The target is a secreted protein/lipoprotein from Amycolatopsis.

Target sequence: MTHHSTRFALAALATATGLGLSVSACSTHDSAAPTSSTPAPPPDPGTTTASPSDIAKQKATAAYLDMWEDVANVATTSDWQSPRLADHATGDALSVLSRQMYADHYNGLITKGKPVNTPVVQSVDSQDAPKTVMIRDCSDASNWLKYRADNGQLVDNESGGKHLITAEVKLAVDGAWRVTRFAIEGIGSC

Starting nanobody, numbered sequentially along the chain: QVQLVESGGGLVQAGGSLRLSCAASGSLSNISEAGWYRQAPGKQRELVAAIFKNGKKPYADSVKGRFTISRDNAKNTVYLQMNSLKPGDTAVYYCNLLKSPGPYVFDYWGQGTQVTVSS

Predicted complex (target, then binder):
Amino acid sequence: MTHHSTRFALAALATATGLGLSVSACSTHDSAAPTSSTPAPPPDPGTTTASPSDIAKQKATAAYLDMWEDVANVATTSDWQSPRLADHATGDALSVLSRQMYADHYNGLITKGKPVNTPVVQSVDSQDAPKTVMIRDCSDASNWLKYRADNGQLVDNESGGKHLITAEVKLAVDGAWRVTRFAIEGIGSC
Amino acid sequence: QVQLVESGGGLVQAGGSLRLSCAASGSLSNISEAGWYRQAPGKQRELVAAIFKNGKKPYADSVKGRFTISRDNAKNTVYLQMNSLKPGDTAVYYCNLLKSPGPYVFDYWGQGTQVTVSS
């Protein structure tokens, strides 16, 4: 029953969340800017600086899209132990993705293709110090299909169409944005 | 959405038996995995037993030979027969379904049923 312990080693996805040590995105640091002897030009009228909430929306949307790209890549082999699943997912999101990969692996299934996502930000929790972004996405999985790994036979395309996804994306303590949970509605929900 | 309702928990003496039932509000077709998990106070939830789509039935080492998972597709119900119960089996038991009719996963959990094994 070592595979049962391995499913609890999916709970060791907490070790994948410990990839915070490997997330070198925190390697970017801003030391004090060097002083310039050149007078600063006057600010241009009409120039707008991206707000903290605009930056958070952009980063959260990117993390959401990157998560589905990670999933599509890992699903080509159903490698449920891949550390790539934790690159842009954590918490409940990572747990369900890893469990799906494990189930597909054990059932001898792989998935080829990738979804077409059209995410829209629904909300941001704060204007000044955003840490949570909610996303709504009409995801099209029409070309993201499941096959038998041993012979390449198409197994099931029952849900290969448009699905509404809602997702929670949070700023982690290591500075990375990750999807923490998502919900997928049935085919035709958008 | 699929709803899961567990039943059959309760208080039992060590060495006794219980049968847990998990009634699903929808068809068990296209299930990648049906399973029973348990969580004791202060501990992480752990897999007890599962049925995969290919018919394999993995069990946790601690319950192997004592517990049997099964399902009845006509009744949309998953069962856990628990024999030779030990105080260490005391936990809340949760039913879980992973339904994957395509590339996306739908993860459903029941509310849980308490099992208490007295020494």
């Amino acid at each position: 029953m070592t595979h049962h312990s391995t499913r609890f080693a999916l709970a060791a996805l907490a070790t994948a969340t410990g990839l915070g040590l490997s997330v070198s995105a925190c390697s970017t640091h801003d030391s004090a800017a060097p002083t310039s002897s050149t007078p600063a030009p006057p600010p241009d009228p009409g120039t707008t600086t991206a707000s903290p909430s605009d930056i958070a929306k952009q980063k959260a949307t990117a993390a959401y899209l990157d998560m589905w790209e990670d999933v599509a890549n890992v699903a080509t082999t159903s490698d449920w132990q891949s550390p790539r699943l934790a690159d842009h997912a954590t918490g409940d999101a990572l747990s369900v993705l890893s469990r799906q990969m494990y189930a597909d692996h054990y059932n001898g299934l792989i998935t080829k293709g990738k979804p077409v996502n059209t995410p829209v930000v629904q909300s941001v929790d704060s204007q000044d110090a955003p840490k949570t972004v909610m996303i709504r996405d009409c995801s099209d999985a029409s070309n993201w299909l499941k096959y038998r790994a041993d012979n390449g036979q198409l197994v099931d395309n029952e849900s290969g169409g448009k699905h509404l996804i809602t997702a929670e994306v949070k700023l982690a303590v290591d500075g990375a944005w990750r999807v923490t949970r998502f919900a997928i509605e049935g085919i035709g929900s958008c | 959405q699929v709803q899961l309702v567990e039943s059959g928990g309760g208080l039992v003496q060590a060495g006794g038996s219980l049968r847990l039932s998990c009634a699903a509000s929808g068809s068990l077709s296209n299930i990648s995995e049906a399973g029973w998990y348990r969580q004791a106070p202060g501990k992480q939830r752990e897999l007890v037993a599962a049925i995969f789509k290919n018919g394999k039935k993995p069990y946790a080492d601690s319950v192997k030979g004592r517990f049997t998972i099964s399902r009845d597709n006509a009744k949309n119900t998953v069962y856990l027969q628990m024999n030779s119960l030990k105080p260490g089996d005391t936990a809340v038991y949760y039913c879980n379904l992973l339904k994957s009719p395509g590339p996306y996963v739908f993860d459903y959990w029941g509310q849980g049923t308490q099992v208490t094994v007295s020494s």

All structures and binding outcomes described here are predicted by computation, and none has been measured.

## Round 1: Y104I

Y104I, in the binder's CDR3, comes out behind the starting design in the prediction. The tyrosine lies against target W68, S139, A141, W144, H163, I165 and I184 and hydrogen-bonds to S139. Isoleucine has neither the ring nor the hydroxyl, and the variant cannot be placed reliably, suggesting that the loop in its present form depends on those contacts. The starting design remains the baseline.

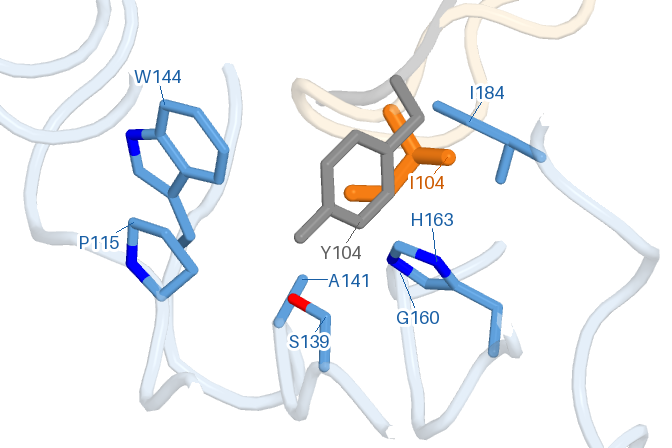
Y104I near target S139, W144, H163 and I184, with the old side chain in gray, the new one in orange and target residues in blue. The close-ups each come from a single predicted structure, whose polar contacts are dashed; the text counts only contacts that most of the models share.

## Round 2: D107G

The CDR3 substitution D107G is computed to be unfavorable and is dropped. The aspartate forms a salt bridge with target R99 and rests against V96. Glycine removes the charge and loosens the backbone, either of which may explain why no dependable binding arrangement emerges.

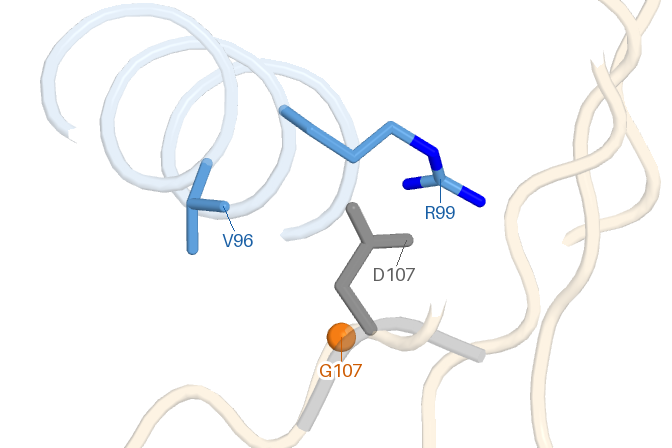
D107G beside target V96 and R99.

## Round 3: P103Y

With P103Y in CDR3, the nanobody is more likely to bind, by the model. Proline contacts only target W144. Tyrosine keeps that contact, reaches V71, Q100 and M101, and hydrogen-bonds to the target backbone at L97 and M101. Binder S32 also gains a hydrogen bond to target Q100. The benefit may come from these contacts, from releasing proline's backbone constraint, or both. P103Y joins the baseline.

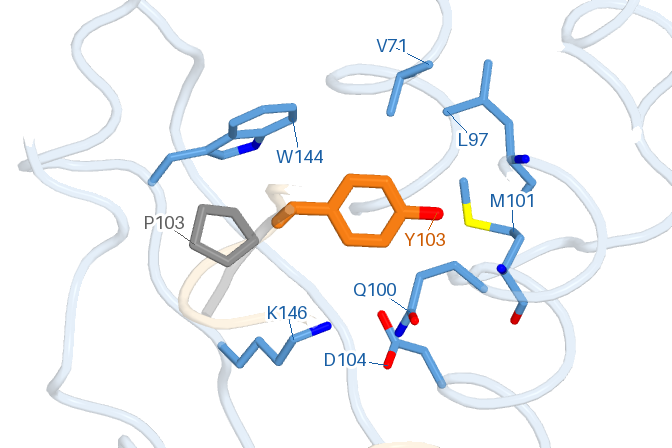
P103Y among target V71, L97, Q100, M101 and W144.

## Round 4: G102A

G102A falls far behind the baseline in the prediction and is not kept. In the baseline, this CDR3 glycine makes a backbone hydrogen bond to target D156, whereas the alanine variant has no well-defined placement. Such a large effect from one methyl group suggests that the turn is cramped or needs backbone angles suited to glycine.

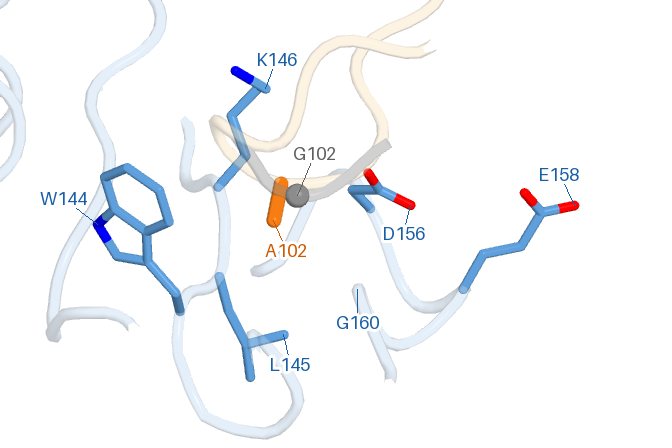
G102A near target W144, K146, D156 and E158.

## Round 5: L98I

The model makes binding much less likely with L98I, also in CDR3, so leucine stays. It lies against R99 and Q100 on a target helix, and its replacement leaves the complex uncertain. The two side chains match in size and are both hydrophobic, and the contacts do not explain so large a loss.

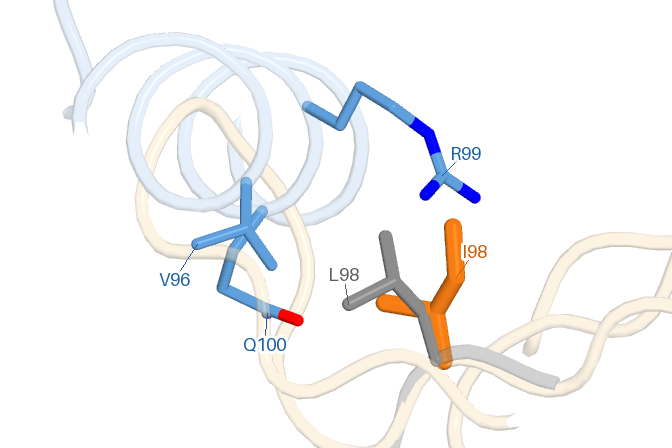
L98I, laid onto the earlier design's pose, with target V96, R99 and Q100.

## Round 6: Y103Q

Y103Q is computed to be strongly unfavorable, and the baseline keeps its tyrosine. The ring's contacts with target V71, Q100, M101 and W144 have no reliably modelled counterpart in the variant. A flexible, polar glutamine may take up room at this site without repaying it through aromatic packing.

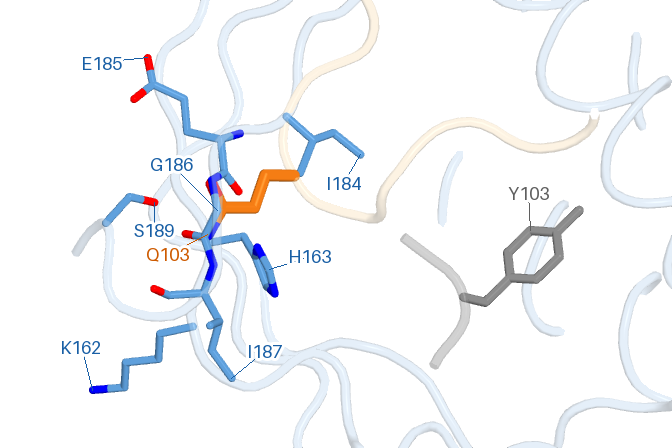
Y103Q, superposed on the earlier design's pose, with target H163, I184, E185 and I187.

## Round 7: L98R, S100V, G102L and Y103L

Together, the CDR3 substitutions L98R, S100V, G102L and Y103L come out far behind in the prediction, and all are discarded. In the baseline, binder L98, S100 and Y103 all touch target Q100, while binder G102 bonds to target D156. The variant yields no trustworthy complex. Placing arginine near target R99 and losing the glycine are plausible liabilities, but their effects cannot be separated from the rest.

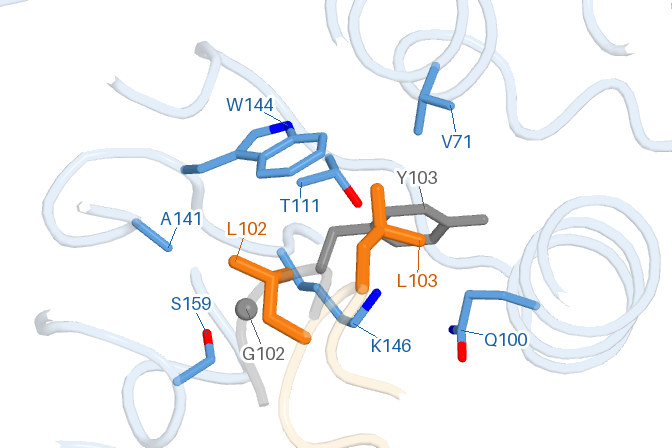
Y103L and G102L near target V71, Q100, W144 and K146.

## Round 8: V105L

V105L leaves the nanobody far less likely to bind, by the model, and is rejected. This CDR3 valine sits against target V96 and Q100. With leucine the model settles on no clear arrangement, perhaps because the longer side chain does not fit so close to the helix.

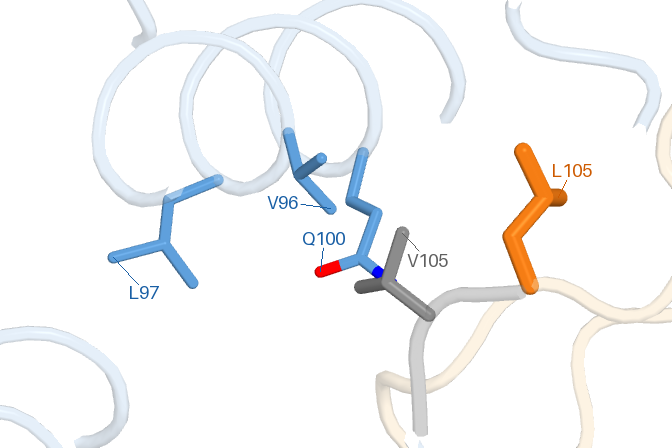
V105L beside target V96, L97 and Q100.

## Round 9: G102F

The computed effect of G102F is highly unfavorable, so the baseline stands. Glycine's backbone bond to target D156 again gives way to an uncertain complex. Since both a methyl group and a large ring fare badly, the position appears to need the absence of a side chain.

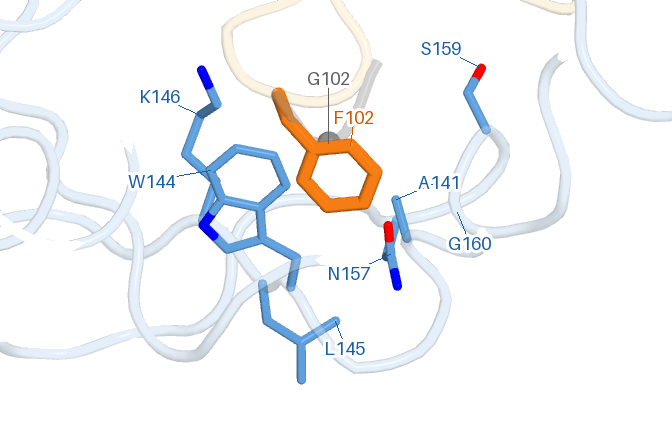
G102F near target W144, L145, K146 and S159.

## Round 10: S32M, F52T, G102A and Y103D

A variant spanning all three CDRs, with S32M, F52T, G102A and Y103D, ends far behind in the prediction and is set aside. In the baseline, binder S32 hydrogen-bonds to target Q100 and N107, and binder F52 covers target Y102, A103 and Y106. The new residues cannot be positioned with confidence. G102A is damaging alone and could suffice here, so the round says little about the other three.

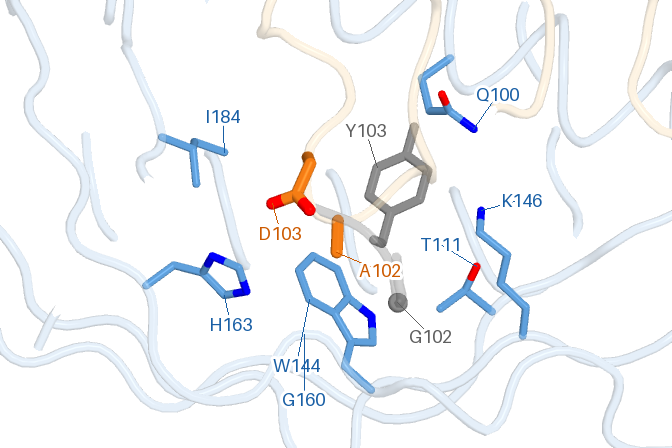
Y103D and G102A, laid onto the earlier design's pose, with target Q100, W144 and K146.

## Round 11: Y103G

Y103G is computed to be strongly favorable and enters the baseline. Glycine gives up the ring's packing and the bonds to target L97 and M101, and instead hydrogen-bonds to target Q100 through its backbone. Binder S100 and the backbone of binder Y104 also gain bonds to Q100, while binder S32 loses its own. Binder V105 now reaches target F182.

The likely explanation is that consecutive glycines let CDR3 settle around target Q100. Even a side chain with good contacts can apparently prevent a better fit of the whole loop.

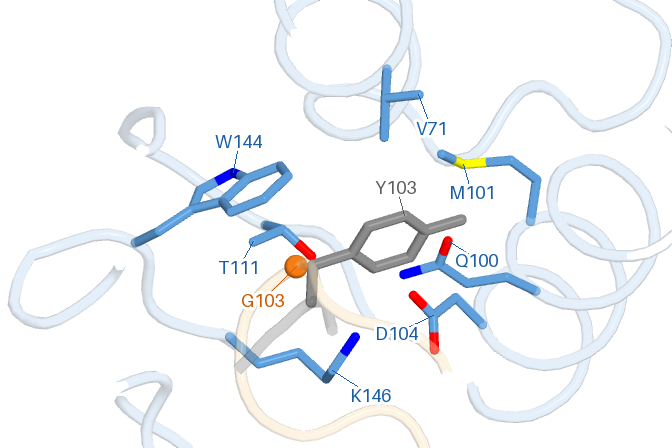
Y103G among target V71, Q100, M101 and W144.

## Round 12: F52L

In CDR2, F52L comes out ahead in the prediction and is carried forward. Phenylalanine touches target Y102, A103 and Y106, whereas leucine touches only A103. The position stays hydrophobic, but the reduced contacts do not account for the gain.

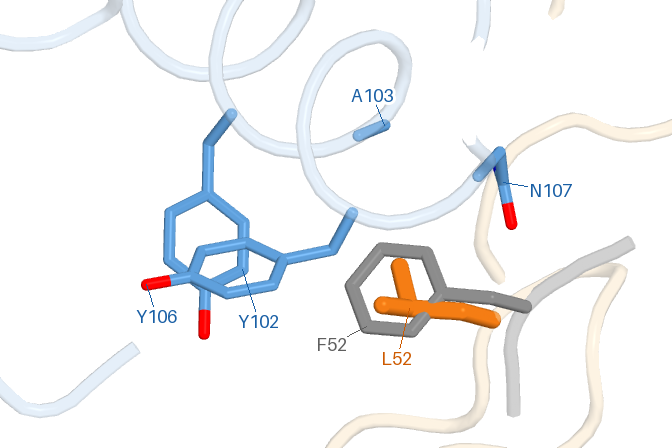
F52L beside target Y102, A103, Y106 and N107.

## Round 13: Y104D

Y104D leaves the predicted likelihood of binding about the same and is not adopted. Tyrosine's hydrogen bonds to target S139 and A141 disappear, along with most of its packing. Aspartate keeps the backbone bond to target Q100, lies against G160 and H163, and hydrogen-bonds to H163 and the G161 backbone.

Elsewhere, binder K99 gains a salt bridge with target E158 and binder G103 pairs its backbone with that of target W144, while binder F106 loses contact with target E185. These exchanges seem to cancel, so the present loop does not appear to require a ring at 104.

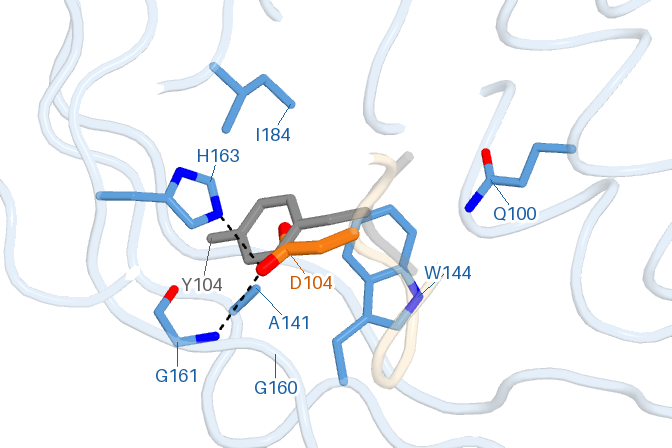
Y104D near target Q100, G160, G161 and H163.

## Round 14: V105I

Binding is less likely with V105I, by the model, and valine is retained. Isoleucine still contacts target V96 and Q100 but trades F182 for L97, and the binder shifts. Framework residue Y37 gains a hydrogen bond to target R99, while binder Y104 loses its backbone bond to target Q100. Taken with V105L, this suggests little room for an extra carbon.

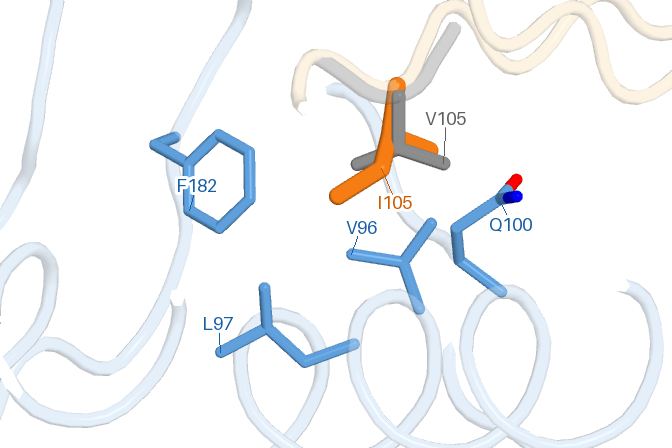
V105I among target V96, L97, Q100 and F182.

## Round 15: E33M

E33M, in CDR1, is computed to be favorable and becomes part of the baseline. Glutamate only grazes target R99, Y102 and A103, whereas methionine settles against Y102 and A103. Binder Y37 comes to rest on target R99, and binder K56 loses contact with target Y106. A nonpolar side chain probably suits this ring and methyl group better than a carboxylate that forms no salt bridge.

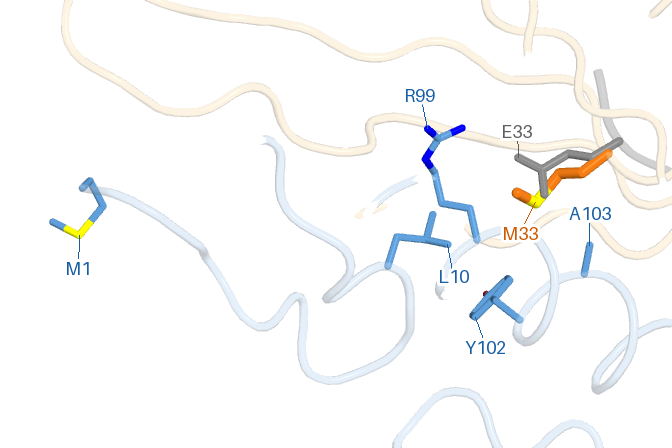
E33M near target R99, Y102 and A103.

## Round 16: L52F, K53S, P58N and Y104I

The combination of L52F, K53S, P58N and Y104I moves ahead in the prediction, and all four are kept. In CDR2, leucine by now touches target A103 and Y106, and the restored phenylalanine adds Y102. Serine at 53 preserves lysine's backbone bond to target N107 and adds a side-chain bond. Asparagine at 58 replaces proline's packing against target Y102 with a hydrogen bond and also contacts Y106.

In CDR3, isoleucine loses tyrosine's bonds to target S139 and A141, keeps the backbone bond to Q100, and nestles among W144, G160, H163 and I184. Binder L47, N54 and P101 gain packing with target Y102, N107 and I187, respectively. No single substitution can be credited. Y104I, unfavorable in round 1, may be better accommodated beside G103 or may be offset by the CDR2 changes.

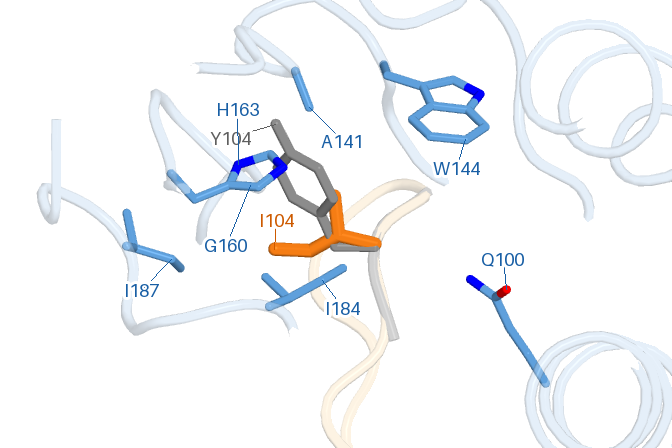
Y104I among target Q100, W144, G160, H163 and I184.

## Round 17: L98V

L98V is computed to be roughly neutral, and the baseline is unchanged. The shorter valine keeps contact with target R99 but loses Q100, and binder N96 loses its hydrogen bond to R99. Valine branches next to the backbone as isoleucine does, so branching alone is unlikely to explain round 5. Its smaller size or the altered surroundings may matter.

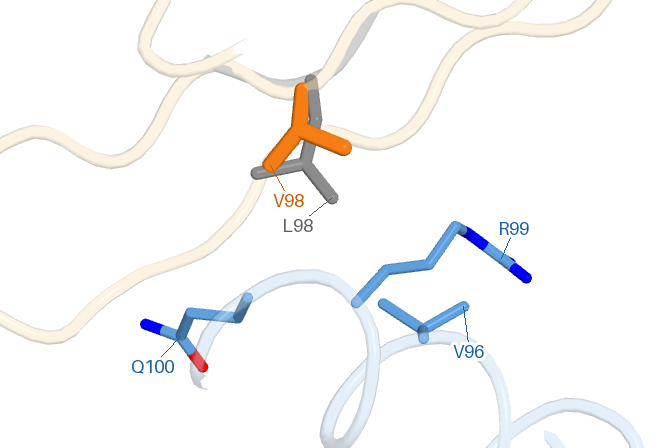
L98V beside target V96, R99 and Q100.

## The final design and what the target favors

The best design is that of round 16, which comes out far ahead of the start in the prediction and has a confidently modelled interface. It carries E33M, K53S, P58N, P103G and Y104I, with phenylalanine restored at 52.

Final sequence: QVQLVESGGGLVQAGGSLRLSCAASGSLSNISMAGWYRQAPGKQRELVAAIFSNGKKNYADSVKGRFTISRDNAKNTVYLQMNSLKPGDTAVYYCNLLKSPGGIVFDYWGQGTQVTVSS

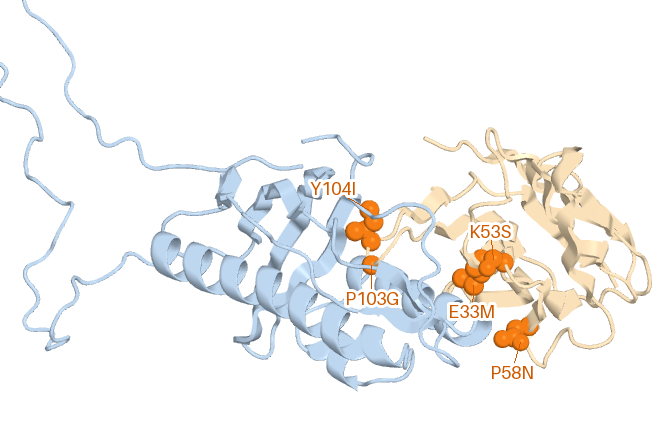
The final complex, with the target in pale blue, the binder in pale orange and side chains that differ from the start as orange spheres.

The predictions favor a binder that follows the target's helical face from V96 to N107. Target R99 is met by an acidic side chain at binder 107, with packing from Y37, L98 and W109. Target Y102, A103 and Y106 suit hydrophobic residues, namely methionine at binder 33 and leucine or phenylalanine at 52. Small polar residues at binder 53, 54 and 58 supply hydrogen bonds along the same helix, although their individual value is not established.

In CDR3, the predictions favor glycines at 102 and 103, whose backbones bond to target K146, W144 and Q100, and a compact valine at 105 against target V96, Q100 and F182. Binder F106 covers target I184 through I187, though no alternative is tried. Once 103 is glycine, designs with tyrosine, aspartate or isoleucine at 104 all fare well, the last alongside other substitutions. The changes the predictions disfavor are a side chain at 102, glutamine at 103, extra bulk at 105, isoleucine at 98 and removal of the aspartate at 107.